Mutations in a nanobody modelled against dynein light chain

A phenylalanine at the end of a helix marked the site studied here on a eukaryotic dynein light chain, its ring set among mostly polar and charged neighbours. The binder was a nanobody (VHH) of 122 residues. All structures and changes in binding came from prediction, and none was measured.

Target sequence: MNSESKPILKASDISDKLREEIFQITQQAISSNELERDMASTIKKQLDTQFGPTWHVIVGKNFGSYVTHEKGYFLYFYIGPLAFLVFKTA

Starting nanobody: QVQLVETGGGLVQAGGSLRLSCAASGNISSFNSMGWYRQAPGKQRELVAAIHSSGDTFYADSVQGRFTISRDNAKNAVYLQMNSLTPEDTAVYFCNAVRVPRGDPSDLERYWGQGTQVTVSS

Here is the predicted structure of the unmutated complex.
């Protein structure tokens, strides 16, 4: 892979530091997994392990969503054709 | 100031085992997580394994089933047991710790050790 797609931010309620952490985790998940569900699983597990529970991750090309999240812990972005919805509850 | 010191690196033949240790200057229970990253020549640094203060663990797919991360609060240390090593595991291994003071993500802190070389010969 000679280059990687940069994340395109769509909506957020999150610190700059944590946003960059999630972007890095997500880029590694994309490089390591072919299936969207496996990307979601590995991102969620890394976030829970590094920053504590409870994270939720949805990966897909076309979906609607409406969620409740802990203040400061919400990020919605694209990398290439994939949308990533990442947020934390309680 | 937090200090992380790795030991246990070295040269090992393929199929062999190594155990990395990371000693922390502060109380390791104060971190949200500790873990191990590695960086091979010409490659980006990647997360290999992490352990949360609760005891929950994460492993990269490439090491799952071969590596085991553990912590010992009494010794204030984190370990990485590496079994069934292959030349592809050759890298500098860095101990890492994460703290989110008062649960505020704007205050996120990440600390690194100096790294220890692991070389797996064929």
């Amino acid at each position: 892979m000679n280059s990687e797609s940069k994340p395109i931010l769509k909506a957020s309620d999150i610190s700059d530091k944590l946003r960059e952490e999630i972007f890095q985790i997500t880029q590694q998940a994309i490089s390591s997994n072919e299936l969207e569900r496996d990307m979601a699983s590995t991102i969620k597990k890394q976030l829970d392990t590094q920053f504590g529970p409870t994270w939720h991750v949805i990966v897909g090309k076309n979906f609607g969503s409406y969620v409740t999240h802990e203040k400061g812990y919400f990020l919605y972005f694209y990398i290439g054709p994939l949308a990533f919805l990442v947020f934390k509850t309680a | 100031q937090v200090q992380l010191v790795e030991t246990g690196g070295g040269l090992v033949q393929a199929g062999g085992s190594l155990r990395l240790s990371c000693a922390a200057s502060g109380n390791i229970s104060s971190f949200n997580s500790m873990g191990w990253y590695r960086q091979a020549p010409g490659k980006q640094r990647e997360l290999v394994a992490a352990i949360h203060s609760s005891g929950d663990t994460f492993y990269a797919d490439s090491v799952q089933g071969r590596f085991t991360i553990s912590r010992d609060n009494a010794k204030n240390a984190v370990y990485l047991q590496m079994n069934s090593l292959t030349p592809e595991d050759t890298a500098v291994y860095f101990c890492n710790a994460v703290r989110v003071p008062r649960g505020d993500p704007s205050d996120l802190e990440r600390y690194w050790g100096q790294g220890t070389q692991v070389t797996v010969s064929s």

Residues were numbered sequentially along each chain, without an antibody numbering scheme. Every mutation was made in the nanobody and compared with the baseline, the best design up to that round, which at first was the starting sequence.

Round 1 tested S106T in CDR3. In this variant, binding was predicted to be about as strong as in the baseline. Serine only grazed target S15 and K17, and threonine did the same, so the added methyl group apparently found little to do. The baseline was kept.

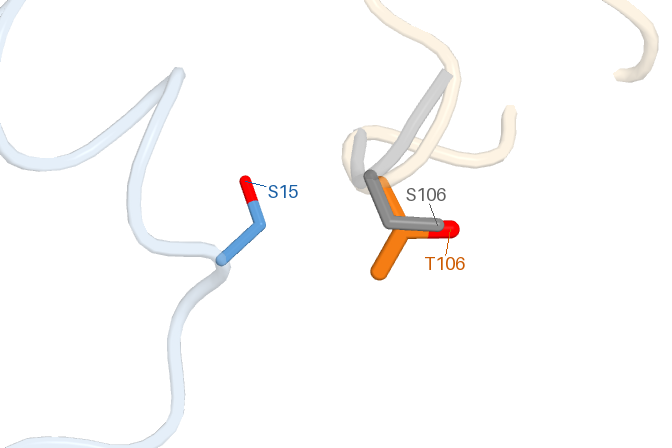
S106T beside target S15, with the old side chain in gray, the new one in orange and target residues in blue. These views use one predicted model apiece and draw its polar contacts as dashes; the text counts only contacts that most of the models share.

As a result of P105A, the CDR3 mutation of round 2, predicted affinity was neither gained nor lost. Alanine kept proline's contacts with target L18 and Y73, while the backbone hydrogen bond moved from target S15 to Y73. The proline ring therefore seemed dispensable, although the baseline retained it.

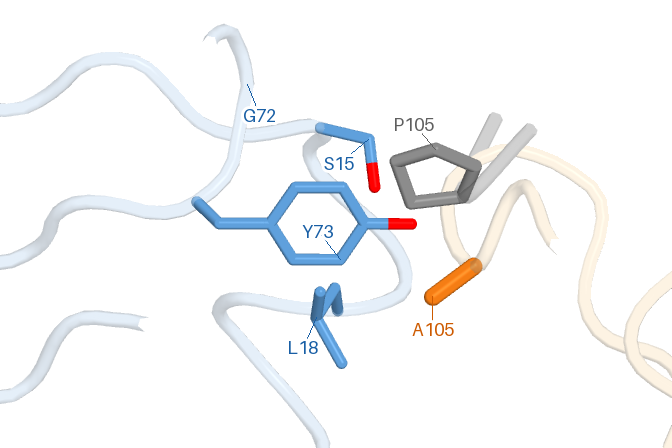
P105A with target S15, L18, G72 and Y73.

Round 3 introduced S106K, under which modelled binding was preserved. Lysine brushed target S15 and lost serine's faint contact with K17. Its positive charge found no partner, and the mutation was not adopted.

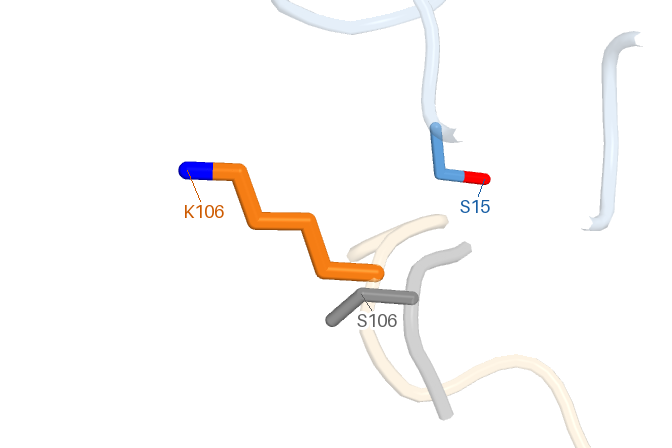
S106K with target S15.

After H52Y in CDR2, in round 4, predicted binding was far worse than that of the baseline. Histidine had rested against target T49 and G52. The variant could not be placed reliably on the target, so its contacts offered no explanation, though the larger, hydroxyl-bearing ring may have been hard to accommodate. Histidine stayed.

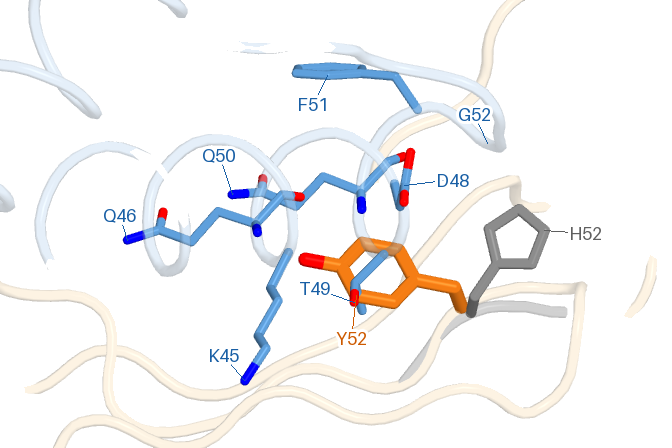
H52Y, overlaid on the earlier design's pose, with target residues including T49 and G52.

Following L108F in CDR3, in round 5, the complex showed improved binding in the model. Leucine had lain against target K17, E21 and F51, with a backbone hydrogen bond to K17. Phenylalanine kept all of this and also reached target L18, which nanobody P105 ceased to contact. The broader ring probably covered more of the nonpolar surface formed by L18, F51 and the hydrocarbon stems of K17 and E21. This variant became the baseline.

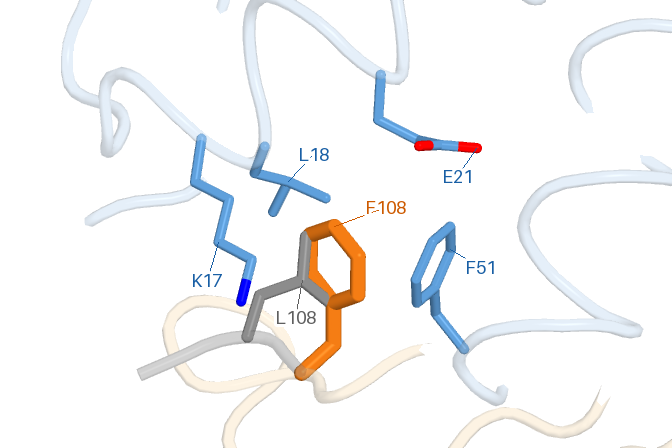
L108F with target K17, L18, E21 and F51.

With S106R and F108L together, in round 6, the nanobody likely ranked below the baseline as a binder. Arginine settled against target S15, but the restored leucine fell short of target L18, and V100 in CDR3 lost contact with target F51. Given round 5, removal of the ring could have accounted for the decline without any harm from arginine. Neither mutation was kept.

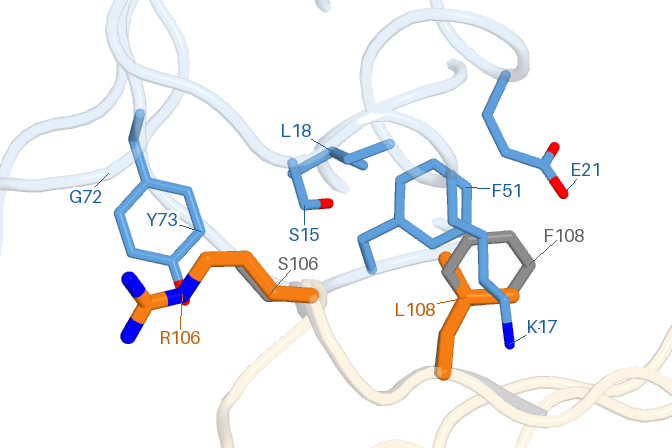
F108L and S106R with target residues including S15, K17, L18, E21 and F51.

In the S106G variant of round 7, computed binding was about as strong as in the baseline. Serine had only skimmed target S15, K17, L18, G72 and Y73, and glycine still skimmed S15, L18 and Y73. The side chain seemed to contribute little, and the baseline stood.

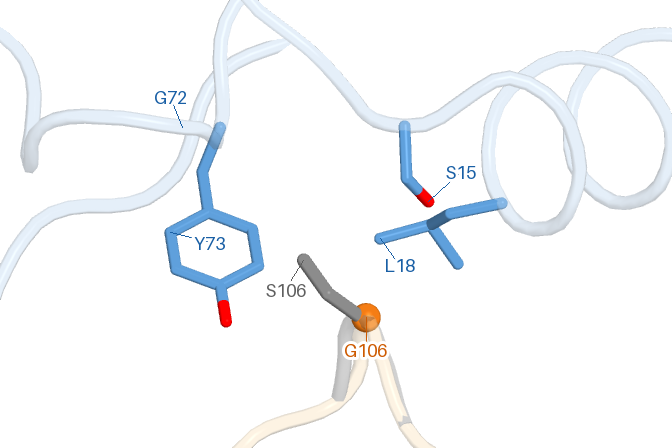
S106G with target S15, L18, G72 and Y73.

Round 8 combined S33F in CDR1 with D104E in CDR3, and predicted affinity neither rose nor fell appreciably. Phenylalanine extended serine's contact with target Q50 to T49, while F58 in CDR2 lost its contacts with target K45 and T49. Glutamate kept aspartate's hydrogen bond to target Y73 but came close to the like charge of target E70. Gains and losses may have cancelled, and the pair was set aside.

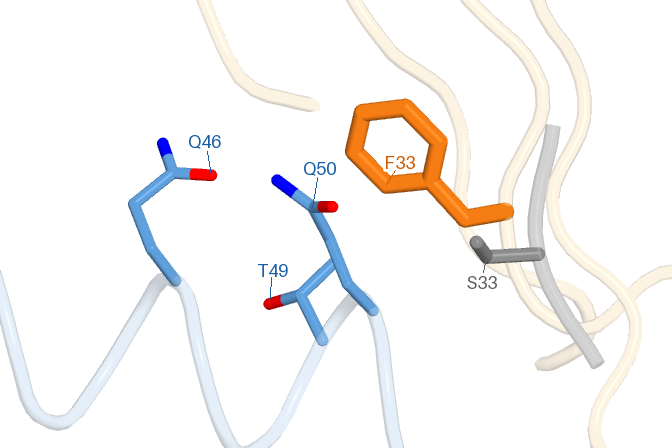
S33F with target Q46, T49 and Q50.

Under V100L and R110F, both in CDR3, modelled binding was improved in round 9. Leucine, like valine, lay against target F51. Arginine had formed a salt bridge with target E21 and a hydrogen bond to Q50, and phenylalanine traded these for close contact with E21 and F51. Nanobody N32 also gained a hydrogen bond to the backbone of target Q50, and framework L47 reached the same residue. Enclosing F51 in nonpolar side chains plausibly outweighed the lost salt bridge, though neither mutation could be credited alone. Both entered the baseline.

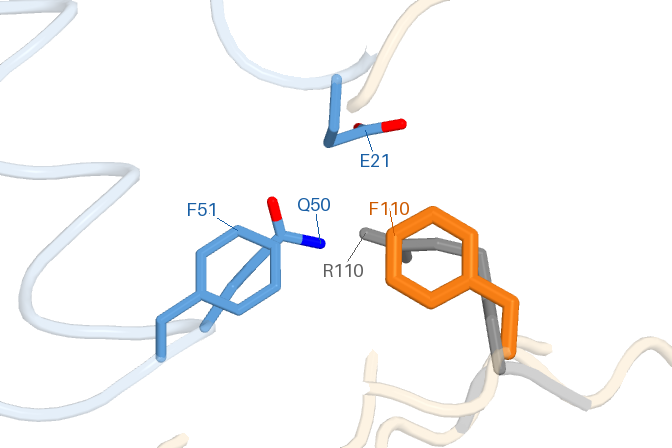
R110F with target E21, Q50 and F51.

Round 10 paired S33H with F58Y, after which predicted binding was much worse than that of the baseline. Serine had touched target Q50, and phenylalanine had lain along the target helix at T42, K45, Q46 and T49. No trustworthy arrangement of the complex emerged, so the loss could not be traced to the imidazole or to the added hydroxyl. Both were discarded.

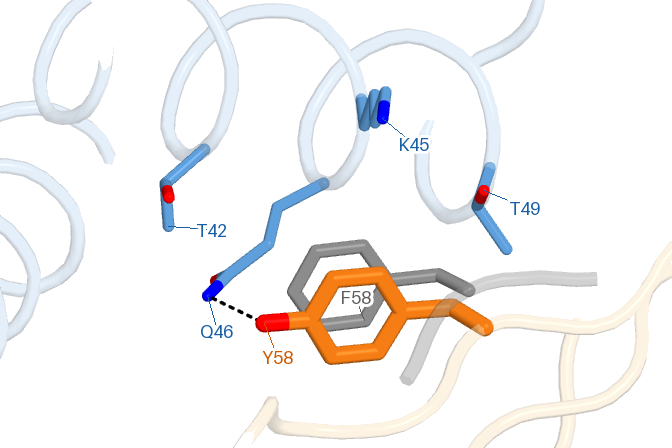
F58Y with target T42, K45, Q46 and T49.

Following N32L in CDR1 and H52F in CDR2, in round 11, the complex showed impaired binding in the model. Leucine reached target F51 but gave up asparagine's hydrogen bond to the backbone of Q50, which nanobody S33 took over. Phenylalanine added target G52 and P53 to histidine's contact with T49. In CDR3, however, L100 lost target F51, D104 lost its hydrogen bond to Y73, and F108 lost E21. The new contacts seemed to come at the expense of that loop, and the baseline was retained.

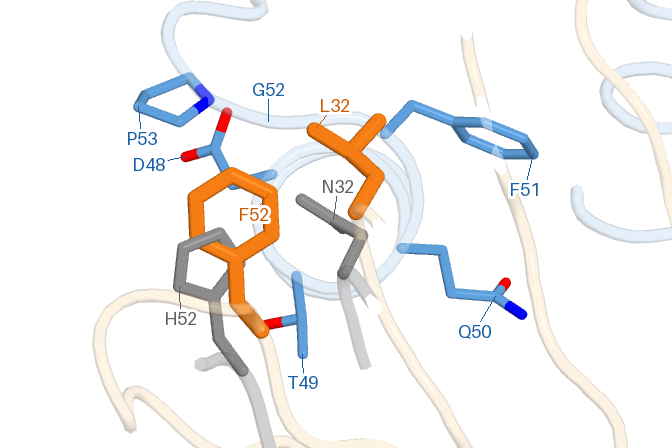
H52F and N32L with target residues including T49, Q50, F51, G52 and P53.

With F58E, in round 12, the nanobody likely ranked far below the baseline as a binder. Where phenylalanine had covered target T42, K45, Q46 and T49, glutamate made only glancing contact with K45 and T49, and no salt bridge with the lysine appeared. Nanobody L47 and L100 also lost target Q50 and F51, respectively. Despite its polar residues, this helix face seemed to favor a flat nonpolar ring, and F58 stayed.

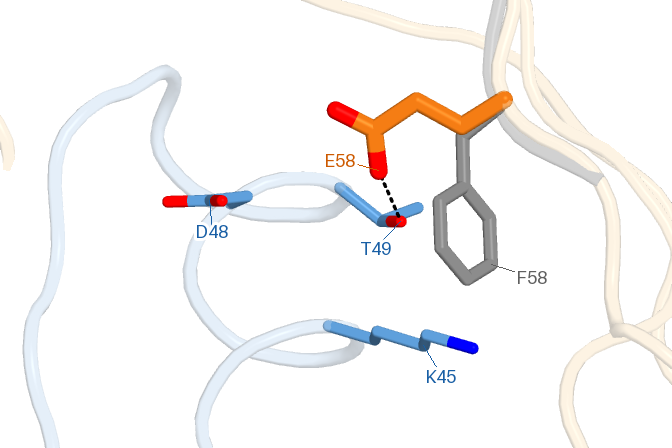
F58E with target K45, D48 and T49, the old binder overlaid on the new pose.

In the F110D variant of round 13, binding was predicted to be far weaker than in the baseline. The ring that had lain against target E21 and F51 was gone, and the model found no dependable binding geometry. Aspartate would be expected to repel E21 and leave F51 less covered, although this remained an inference. The mutation was rejected.

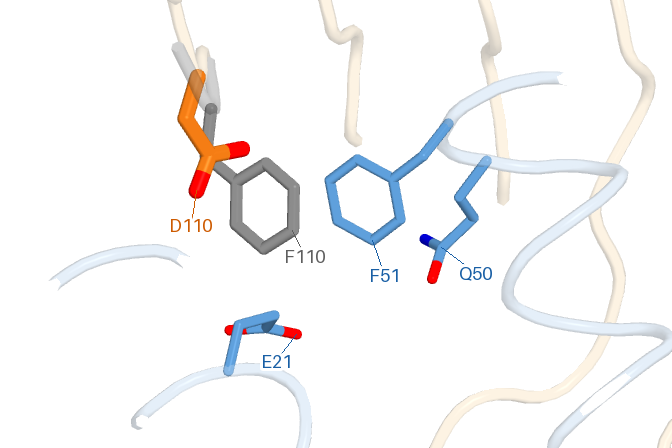
F110D, overlaid on the earlier design's pose, with target E21, Q50 and F51.

As a result of L100V and F108I, in round 14, predicted affinity was lost to a clear degree. Valine only brushed target F51 and Y73. Isoleucine kept target L18 but lost K17, E21, F51 and the backbone hydrogen bond. Polar contacts were reshuffled as well, with framework Y37 bonding to target E21 and nanobody D104 releasing Y73. Both smaller side chains probably left F51 less enclosed, but their shares could not be separated. Neither was carried forward.

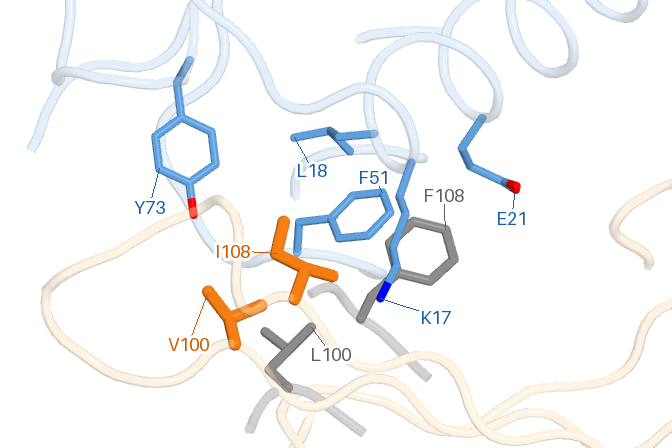
F108I and L100V with target K17, L18, E21, F51 and Y73.

Under S33I and F108N, in round 15, modelled binding was severely impaired. Isoleucine touched target F51 in addition to Q50. Asparagine abandoned the ring's contacts with target K17, L18, E21 and F51 and instead hydrogen bonded to S15 and Y73. The nanobody shifted on the target, and its L47 moved from Q46 and Q50 to T49. The new hydrogen bonds seemed a poor substitute for the ring, although S33I may have contributed. The baseline was unchanged.

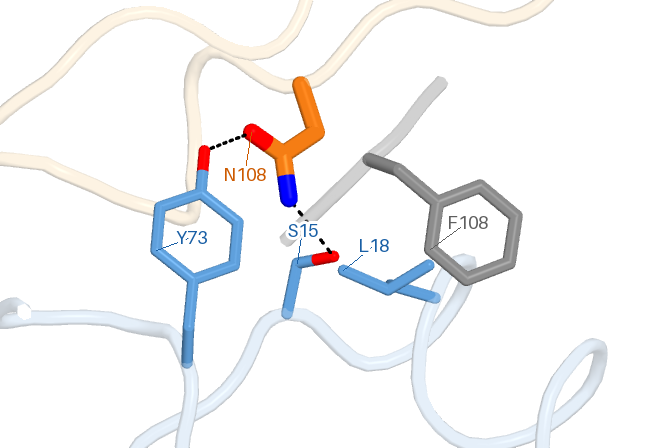
F108N with target S15, L18 and Y73, the old binder overlaid on the new pose.

After F58Q and S106I, in round 16, computed binding was far worse than that of the baseline. Glutamine still lay along target K45, Q46 and T49 but missed T42. Isoleucine met target Y73, while the backbone hydrogen bond that S106 by then made to target S15 disappeared, as did the bond from nanobody D104 to Y73. The result agreed with a preference for phenylalanine at position 58, without isolating it. Both mutations were dropped.

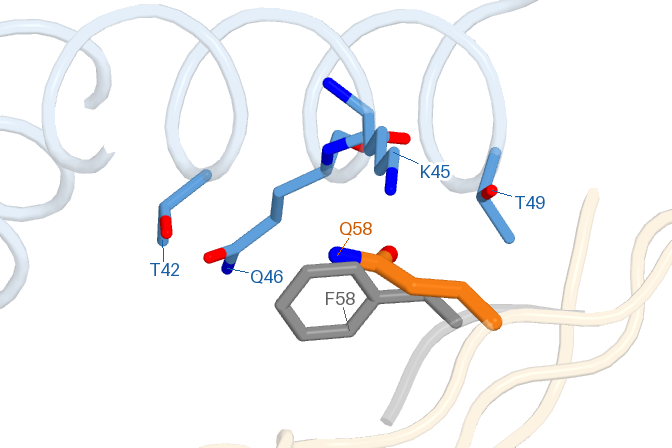
F58Q with target T42, K45, Q46 and T49.

Following F108R, in round 17, the complex showed greatly impaired binding in the model. Arginine kept none of the ring's contacts with target K17, L18, E21 and F51, nor the backbone hydrogen bond, and it placed a positive charge near K17. Lost nonpolar contact and charge repulsion probably acted together. Phenylalanine was retained.

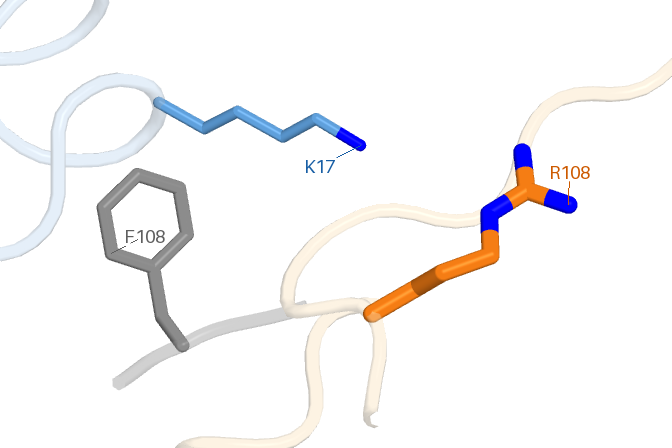
F108R with target K17, the old binder overlaid on the new pose.

With N32K and S106Y, in round 18, the nanobody likely ranked below the baseline as a binder. Lysine touched target F51 and lost asparagine's hydrogen bond to the Q50 backbone. Tyrosine gave up the backbone bond to target S15, lay against I14, K71 and G72, and hydrogen bonded to D13 and the G72 backbone. Meanwhile nanobody F108 lost its hold on target K17, and D104 its bond to Y73. The new peripheral contacts may have drawn CDR3 out of position, and the pair was not kept.

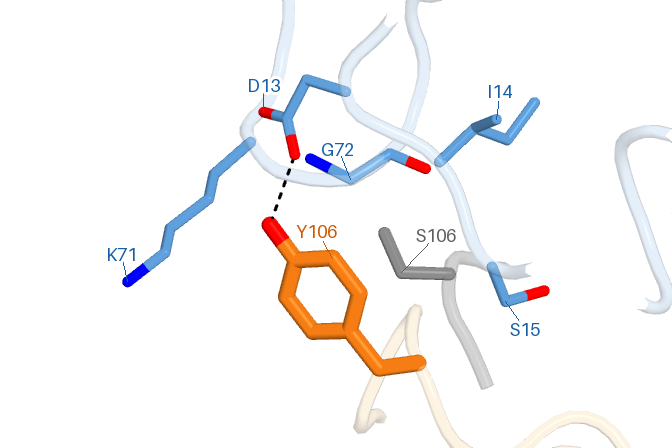
S106Y with target D13, I14, S15, K71 and G72, the old binder overlaid on the new pose.

In the F110L variant of round 19, binding was predicted to be weaker than in the baseline. Leucine only grazed target E21 and no longer reached F51. Nonpolar character alone thus appeared insufficient, and the size or flatness of the ring probably mattered. The baseline was kept.

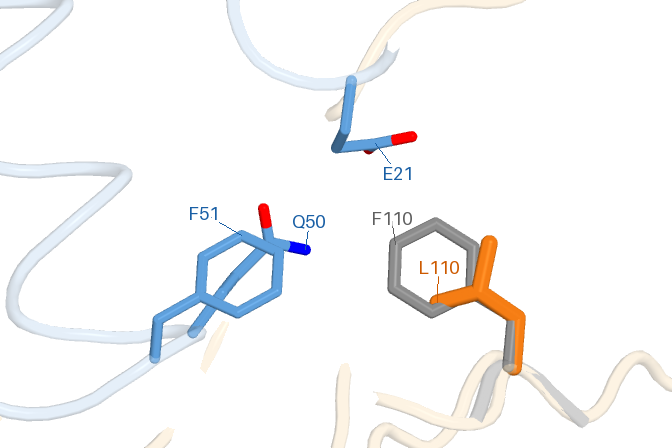
F110L with target E21, Q50 and F51.

The best design overall was that of round 9, carrying V100L, L108F and R110F. It was predicted to bind far better than the starting nanobody, and its interface was modelled with confidence.

Final nanobody: QVQLVETGGGLVQAGGSLRLSCAASGNISSFNSMGWYRQAPGKQRELVAAIHSSGDTFYADSVQGRFTISRDNAKNAVYLQMNSLTPEDTAVYFCNAVRLPRGDPSDFEFYWGQGTQVTVSS

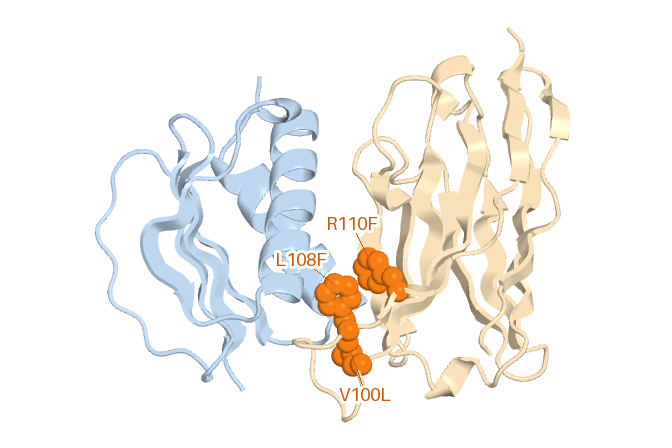
The final complex, with the target in pale blue, the nanobody in pale orange and the side chains that differ from the start as orange spheres.

Taken together, the predictions favored a nonpolar CDR3 cluster around target F51, made up of V98, L100, P105, F108 and F110. Phenylalanine was preferred at position 108, where it also spanned target K17, L18 and E21, and at position 110, between target E21 and F51. Leucine at position 100 suited the cluster but was never tested alone. A second anchor was nanobody F58, lying along the target helix from T42 to T49, with H52 and L47 close by. Hydrogen bonds from nanobody N32 and Y37 to target Q50, from D104 to target Y73, and from the CDR3 backbone to target S15 and K17 surrounded these contacts.

The predictions disfavored arginine at position 108, acidic residues at 58 and 110, leucine in place of the ring at 108 or 110, and tyrosine at 52. Replacements of N32, and other polar substitutions at 58 and 108, also fared poorly, though only as parts of pairs. Alanine at 105 and glycine, threonine or lysine at 106 were tolerated without benefit. Overall, the models favored broad nonpolar cover of target F51 and the neighbouring helix faces, and new contacts at the rim did not compensate when that cover was disturbed.